# Minibinder design against a YopT-type peptidase domain

The target is a peptidase C58 YopT-type domain-containing protein from Pseudomonadota.

Target sequence: MEALVPGSQRHASAAVRQKEYENLKVHLRRQGAGPSEADFAAQNTMLQKAGLAPSGKEKVYKVGEPNFSRMLTKITADGSNHLLSLYFAEGGAHTVATSAMDGNTTLFDPNFGEFTVQSDQIDDLFRSLANRYSNPNRQHFTTVTTQKVT

Starting binder sequence: MSLPERIRAVAPGATEDQVRSALRTLRIAQENGLSPDHFLEYAFGRVSIDFPGEPDIARRVRDVLFVEYLQ

The predicted pose of the binder on its target:
Amino acid sequence: MEALVPGSQRHASAAVRQKEYENLKVHLRRQGAGPSEADFAAQNTMLQKAGLAPSGKEKVYKVGEPNFSRMLTKITADGSNHLLSLYFAEGGAHTVATSAMDGNTTLFDPNFGEFTVQSDQIDDLFRSLANRYSNPNRQHFTTVTTQKVT
Amino acid sequence: MSLPERIRAVAPGATEDQVRSALRTLRIAQENGLSPDHFLEYAFGRVSIDFPGEPDIARRVRDVLFVEYLQ
């Protein structure tokens, strides 16, 4: 079973936002930020410009520990939207967004696009995402944090 | 010495926002009950974002937070 299907491009305004995101990353790297630091800062800036600020308490989960299953349950609850921060063992972080509706969960990663799975397949999606970061980037996220978005 | 003063001692150029963010990192870790090893991983990742391009400073700030976390 294929765990990750690349999402389609959204409309033209999404393409413009993607370009702004990439330009900001280049700017931050020129100022000395590492790649993961630039990604995280650029994502936060773009979210602030869109008026989408996290509003709930940040919850912290470690990949491979029992509470990670609780995270998967929370982000797949119908009607929920979350920002997830992936913290890498190598340092730095990367933010993705999730939205769950009608038994499906969509994950948007600015680097790889949008992926929709049945909510009970969310663990497979995270394994596929982990593989994308480990090969070829050799980045291994070990901590995931969540914040509700309203 | 207060925690903000200890942070500024290892990060003299830290802005008020950077100090506040480091304190938030500690608070979030405390609220989530992270193990010591997990704290070190989480806090380094978080603080390195607060002090981009300055990994030595980020590690020193992480260590200041870690001393406080263990108390």

All structures and binding effects here are computed, judged from predicted models of the interface rather than measured.

## Design 1: E31W and R46Q

Swapping E31W into binder helix 2 and R46Q into helix 3 weakens the modelled interaction. In the parent (the best design so far, here the starting binder), E31 grazes target K57 and R46 rests against target Y87. The variant has no reliable placement, so neither swap can be singled out.

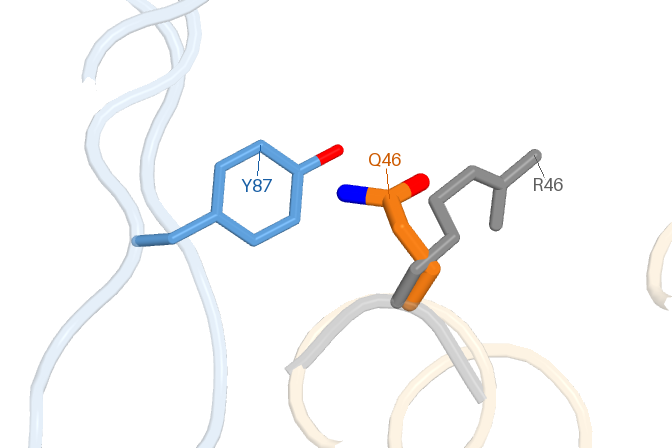
R46Q is overlaid on the parent's pose near target Y87, with the old side chain gray, the new one orange and the target blue. Dashes in these pictures mark polar contacts in a single prediction; the description keeps to bonds found in a majority of the models.

## Design 2: L34I and G45E

With L34I in a binder loop and G45E in helix 3, the modelled interaction gets weaker. L34 lies against target V60, while G45 skims target Y87 and G92. Glutamate may crowd that spot, but the variant's position is too uncertain to tell.

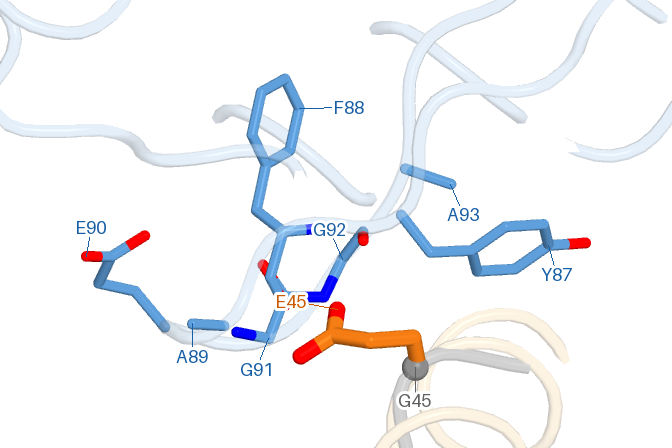
G45E is overlaid on the parent's pose beside target Y87 through A93.

## Design 3: F51Y and F66L

F51Y in a loop and F66L in helix 4 make the modelled interaction much stronger, and both are carried forward. Neither position touches the target consistently, before or after. Instead, binder helix 2 gains contacts: D17 packs against target E37, R24 forms a salt bridge with it, and S21 hydrogen-bonds to target S36. The swaps may act indirectly, through how the binder's helices sit.

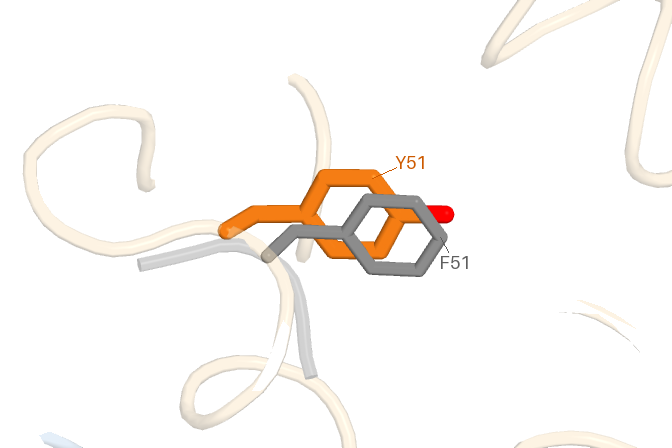
F51Y is shown with the old binder overlaid on the new pose and no target residue within drawing range.

## Design 4: R24N and I49R

The modelled interaction weakens with R24N in helix 2 and I49R in helix 3. The shorter, neutral N24 loses the salt bridge to target E37. R49 gains one with target D39 and still touches target A93, but gives up isoleucine's packing against target P35, S36 and G92. The new charge pair apparently cannot cover the losses, and the parent stays.

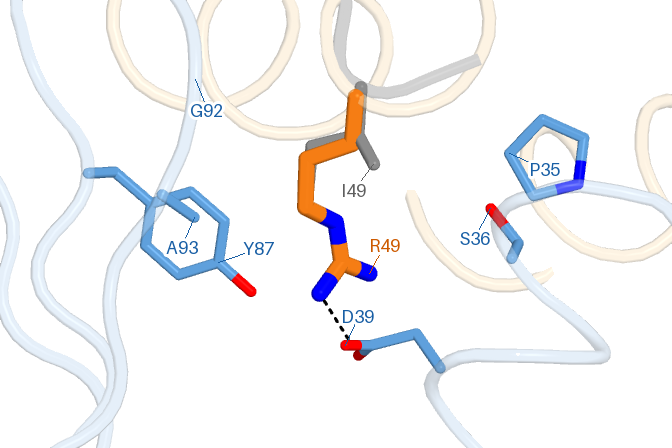
I49R is shown with target P35, S36, D39, Y87, G92 and A93.

## Design 5: D17N and S48P

Pairing D17N in helix 2 with S48P in helix 3 leaves the modelled interaction far weaker. N17 loses aspartate's contact with target E37. P48 keeps neither serine's packing against target G91 nor its hydrogen bond to the target G92 backbone. Proline may also distort the helix, though its effect is not isolated.

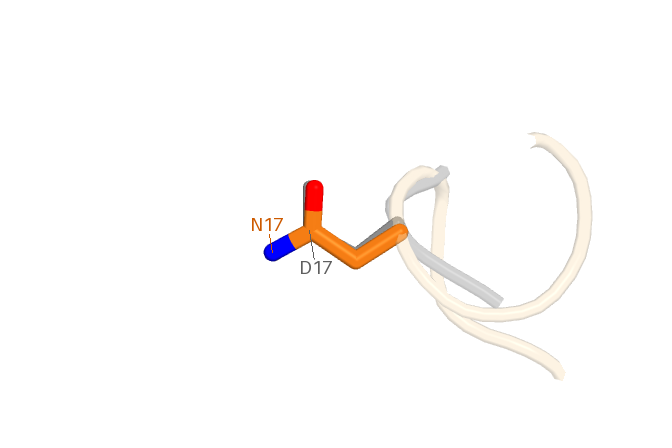
D17N is shown with the old binder overlaid on the new pose and no target residue near enough to draw.

## Design 6: N32Y and I49T

N32Y in helix 2 and I49T in helix 3 sharply weaken the modelled interaction. No dependable pose emerges. In the parent, N32 hydrogen-bonds to the backbone of target E58 and V60, a geometry tyrosine is unlikely to copy. Threonine also offers less nonpolar surface for the target P35 and G92 patch.

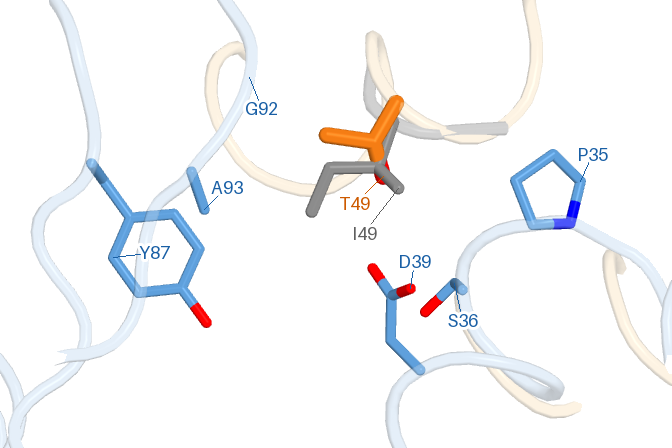
I49T is overlaid on the parent's pose among target P35, S36, D39, Y87, G92 and A93.

## Design 7: E41F and I49M

Two helix 3 swaps, E41F and I49M, give a much weaker modelled interaction. Phenylalanine cannot replace E41's salt bridge with target K62, and flexible methionine may fit differently from branched isoleucine. With the binder's placement unresolved, both explanations remain tentative.

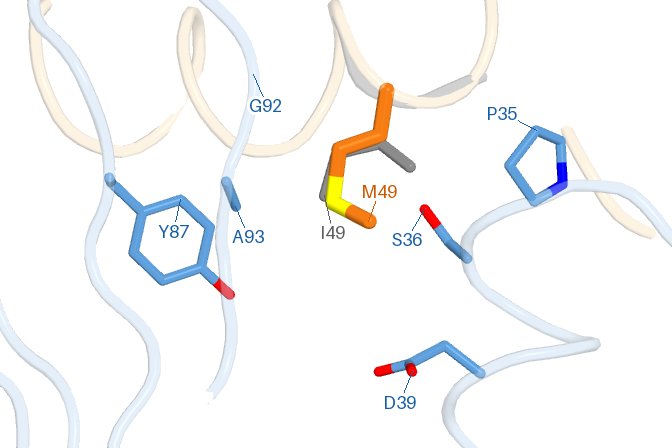
I49M is shown with target P35, S36, D39, Y87, G92 and A93.

## Design 8: R24Y

On its own, R24Y in helix 2 makes the modelled interaction far weaker. Tyrosine hydrogen-bonds to target E58 in place of arginine's salt bridge with target E37, and binder D50 loses hold of target S36. Together with design 4, this suggests that position 24 needs a long, positively charged side chain.

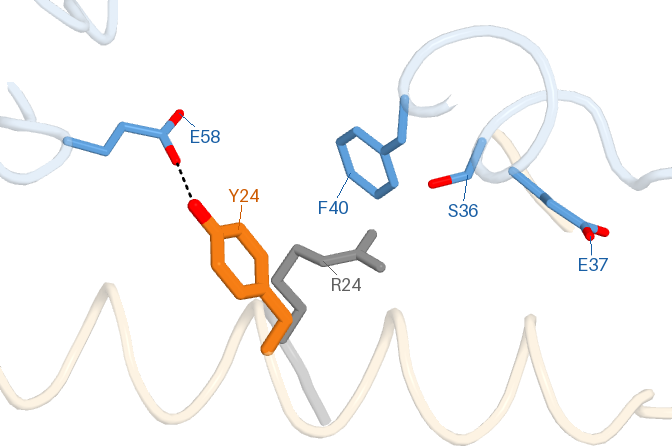
R24Y is shown with target S36, E37, F40 and E58.

## Design 9: S21K and S48A

The modelled interaction becomes much weaker with S21K in helix 2 and S48A in helix 3. Both swaps remove hydroxyls that bond to the target, S21's to S36 and S48's to the G92 backbone. The variant cannot be placed reliably, leaving the more costly swap unknown.

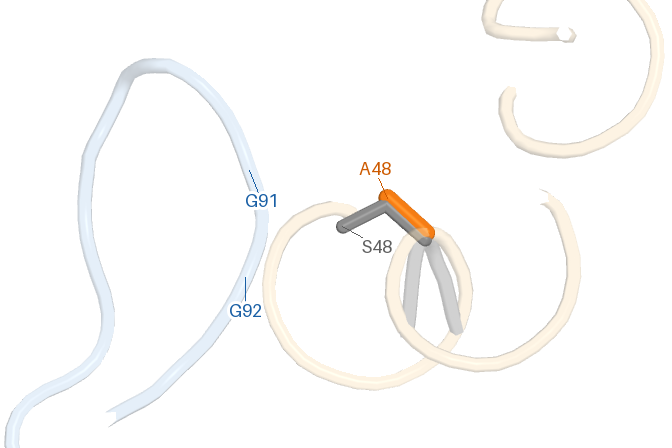
S48A is overlaid on the parent's pose beside target G91 and G92.

## Design 10: I28L and H38N

Combining I28L in helix 2 with H38N in helix 3 greatly weakens the modelled interaction. L28 packs against target E58 and V60, which isoleucine only brushes. N38 still touches target K62, but trades histidine's contact with target Y61 and hydrogen bond to target T143 for a bond to target E65. Histidine's original partners may matter more than these gains.

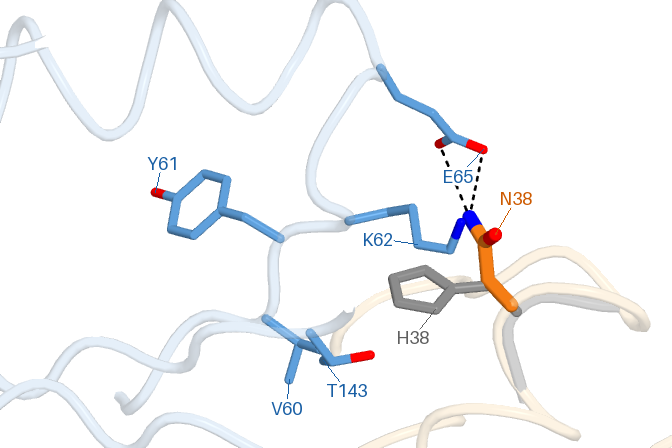
H38N is shown with target V60, Y61, K62, E65 and T143.

## Design 11: D50L

A weaker modelled interaction follows from D50L in helix 3. Aspartate hydrogen-bonds to the backbone of target S36, whereas nonpolar leucine makes no lasting contact. Binder D17, S21 and R24 also lose their links to target S36 and E37, so D50 may help hold this region in register.

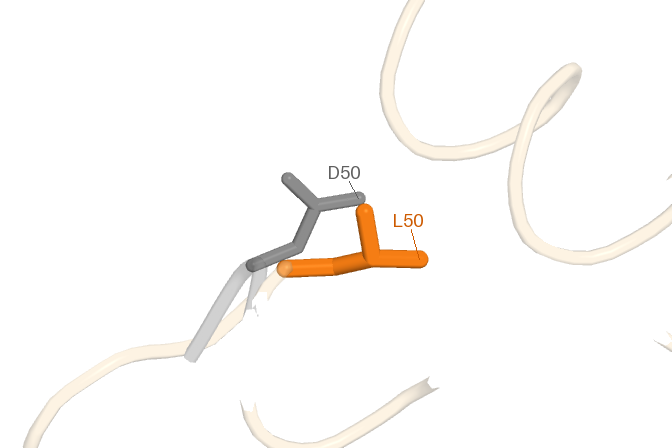
D50L is shown with the old binder overlaid on the new pose and no target residue close enough to draw.

## Design 12: Q18N and H38Y

With Q18N in helix 2 and H38Y in helix 3, the modelled interaction weakens. Position 18 only skims target G34 and P35 either way. Y38 keeps target K62 but leaves target Y61 and T143 for E65 and N67, and binder G45 loses its backbone hydrogen bond to target G92. As in design 10, new partners seem a poor substitute for histidine's.

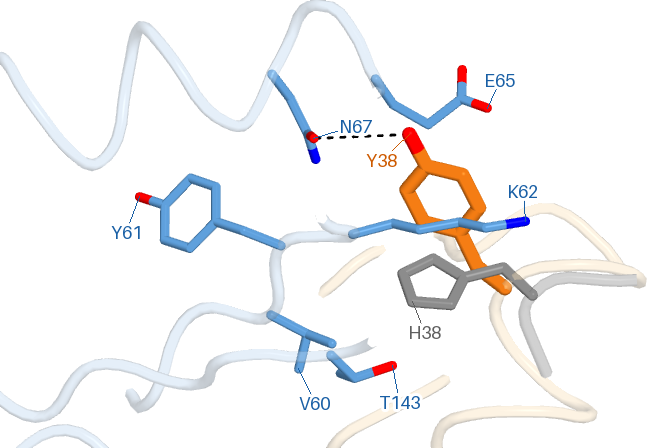
H38Y is shown with target V60, Y61, K62, E65, N67 and T143.

## Design 13: L34W

The loop swap L34W makes the modelled interaction much weaker. Tryptophan keeps leucine's contact with target V60, reaches target T145 and hydrogen-bonds to the target E58 backbone. However, binder N32 loses its bond to the target V60 backbone, and binder E31 its salt bridge with target K57. The large ring probably gains contacts at its neighbors' expense.

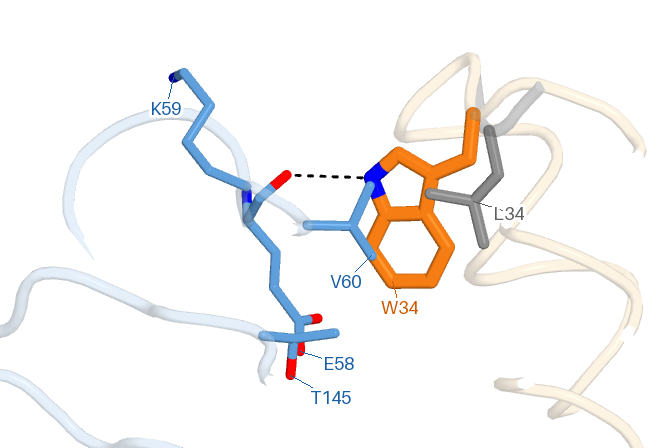
L34W is shown with target E58, K59, V60 and T145, with the old binder overlaid on the new pose.

## Design 14: Y42M and G45V

Y42M and G45V, both in helix 3, weaken the modelled interaction substantially. Y42 packs against target V60, Y87 and T143, while methionine merely grazes V60 and T143. V45 reaches target Y87 but loses glycine's backbone hydrogen bond to target G92. Losing the ring, crowding by valine, or both could be responsible.

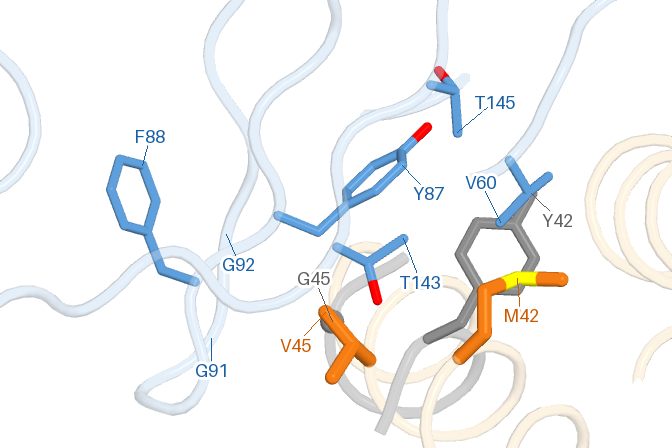
Y42M and G45V are shown with target V60, Y87, F88, G91, G92, T143 and T145.

## Design 15: D50E

The modelled interaction gets weaker with D50E in helix 3. Glutamate still hydrogen-bonds to target S36, but no longer to its backbone. Binder S21 and R24 lose their bonds to target S36 and E37, and binder D17 sits near the like charge of E37. Since leucine also disrupts this region, both length and polarity appear to matter at position 50.

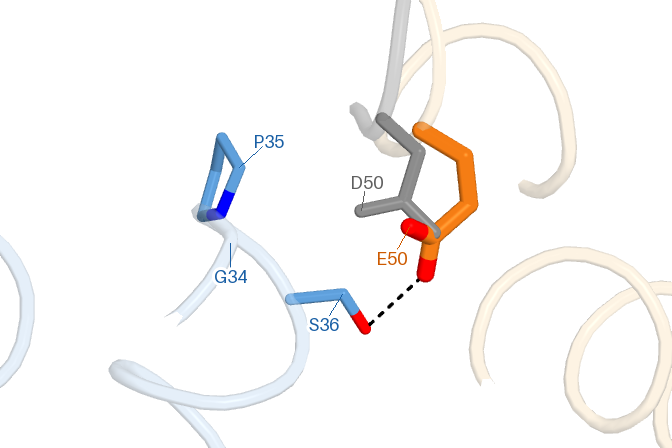
D50E is shown with target G34, P35 and S36.

## Design 16: T15N and V64A

T15N in a loop and V64A in helix 4 strengthen the modelled interaction, giving a new parent. Threonine has no stable target contact, but N15 hydrogen-bonds to the backbone of target G32. Position 64 makes no steady contact in either form. The new bond is a plausible cause, although an indirect effect of A64 cannot be excluded.

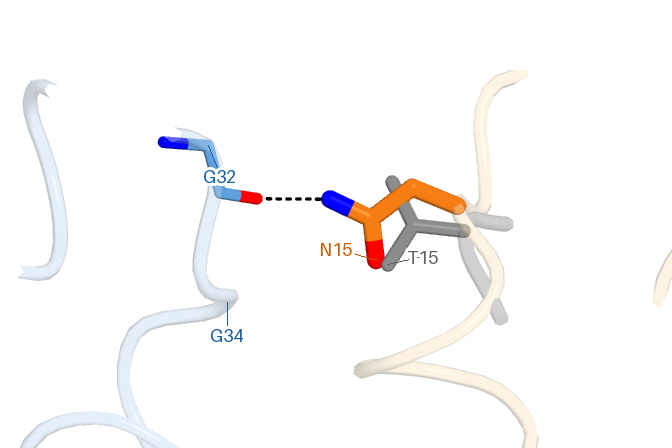
T15N is shown with target G32 and G34.

## Design 17: G45A

With G45A in helix 3, the modelled interaction gets stronger, and the swap is kept. Alanine preserves the backbone hydrogen bond to target G92 and adds packing against target Y87, although binder S48 loses its own bond to G92. A methyl group, which also favors helix formation, seems to fit where glutamate and valine may be too large.

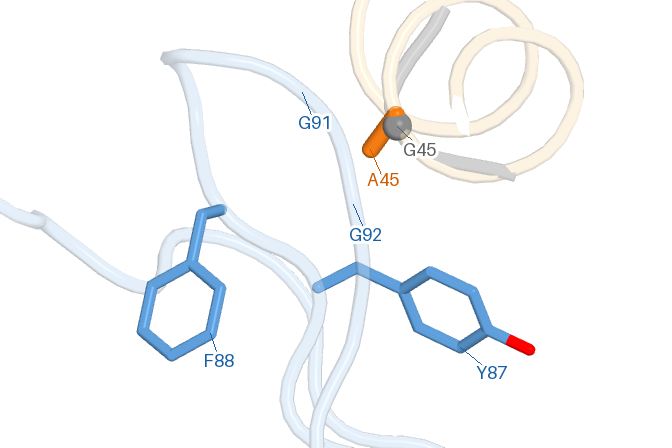
G45A is shown with target Y87, F88, G91 and G92.

## The resulting binder

Design 17 is the best overall, carrying T15N, G45A, F51Y, V64A and F66L. Its modelled interaction is much stronger than the starting binder's, and its interface is predicted with confidence.

Final sequence: MSLPERIRAVAPGANEDQVRSALRTLRIAQENGLSPDHFLEYAFARVSIDYPGEPDIARRVRDALLVEYLQ

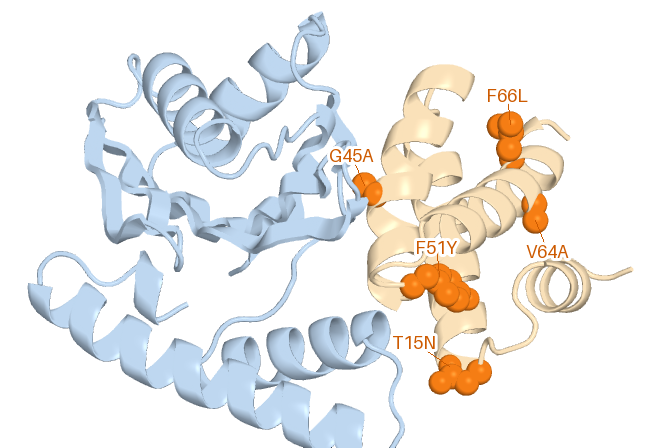
The final complex shows the target in pale blue, the binder in pale orange and the side chains that differ from the start as orange spheres.

## What this target wants

Around target S36 and E37, the predictions favor a polar network from the binder: positively charged R24, short acidic D50 and small S21, with I49 packing against target P35 and G92. Along the target strand, they favor binder N32 bonding to the backbone, moderately sized L34 against V60, H38 reaching Y61 and T143, and acidic E41 opposite K62. At target Y87 and G92, they favor aromatic binder Y42, R46 and a small alanine at 45.

Support is firmest for binder positions 24, 34, 45 and 50, where swaps are tested alone. The predictions argue against removing the charge at 24, placing a bulky ring at 34, or making 50 longer or nonpolar, and more tentatively against exceeding alanine's size at 45. New contacts are of little predicted value when they displace established ones.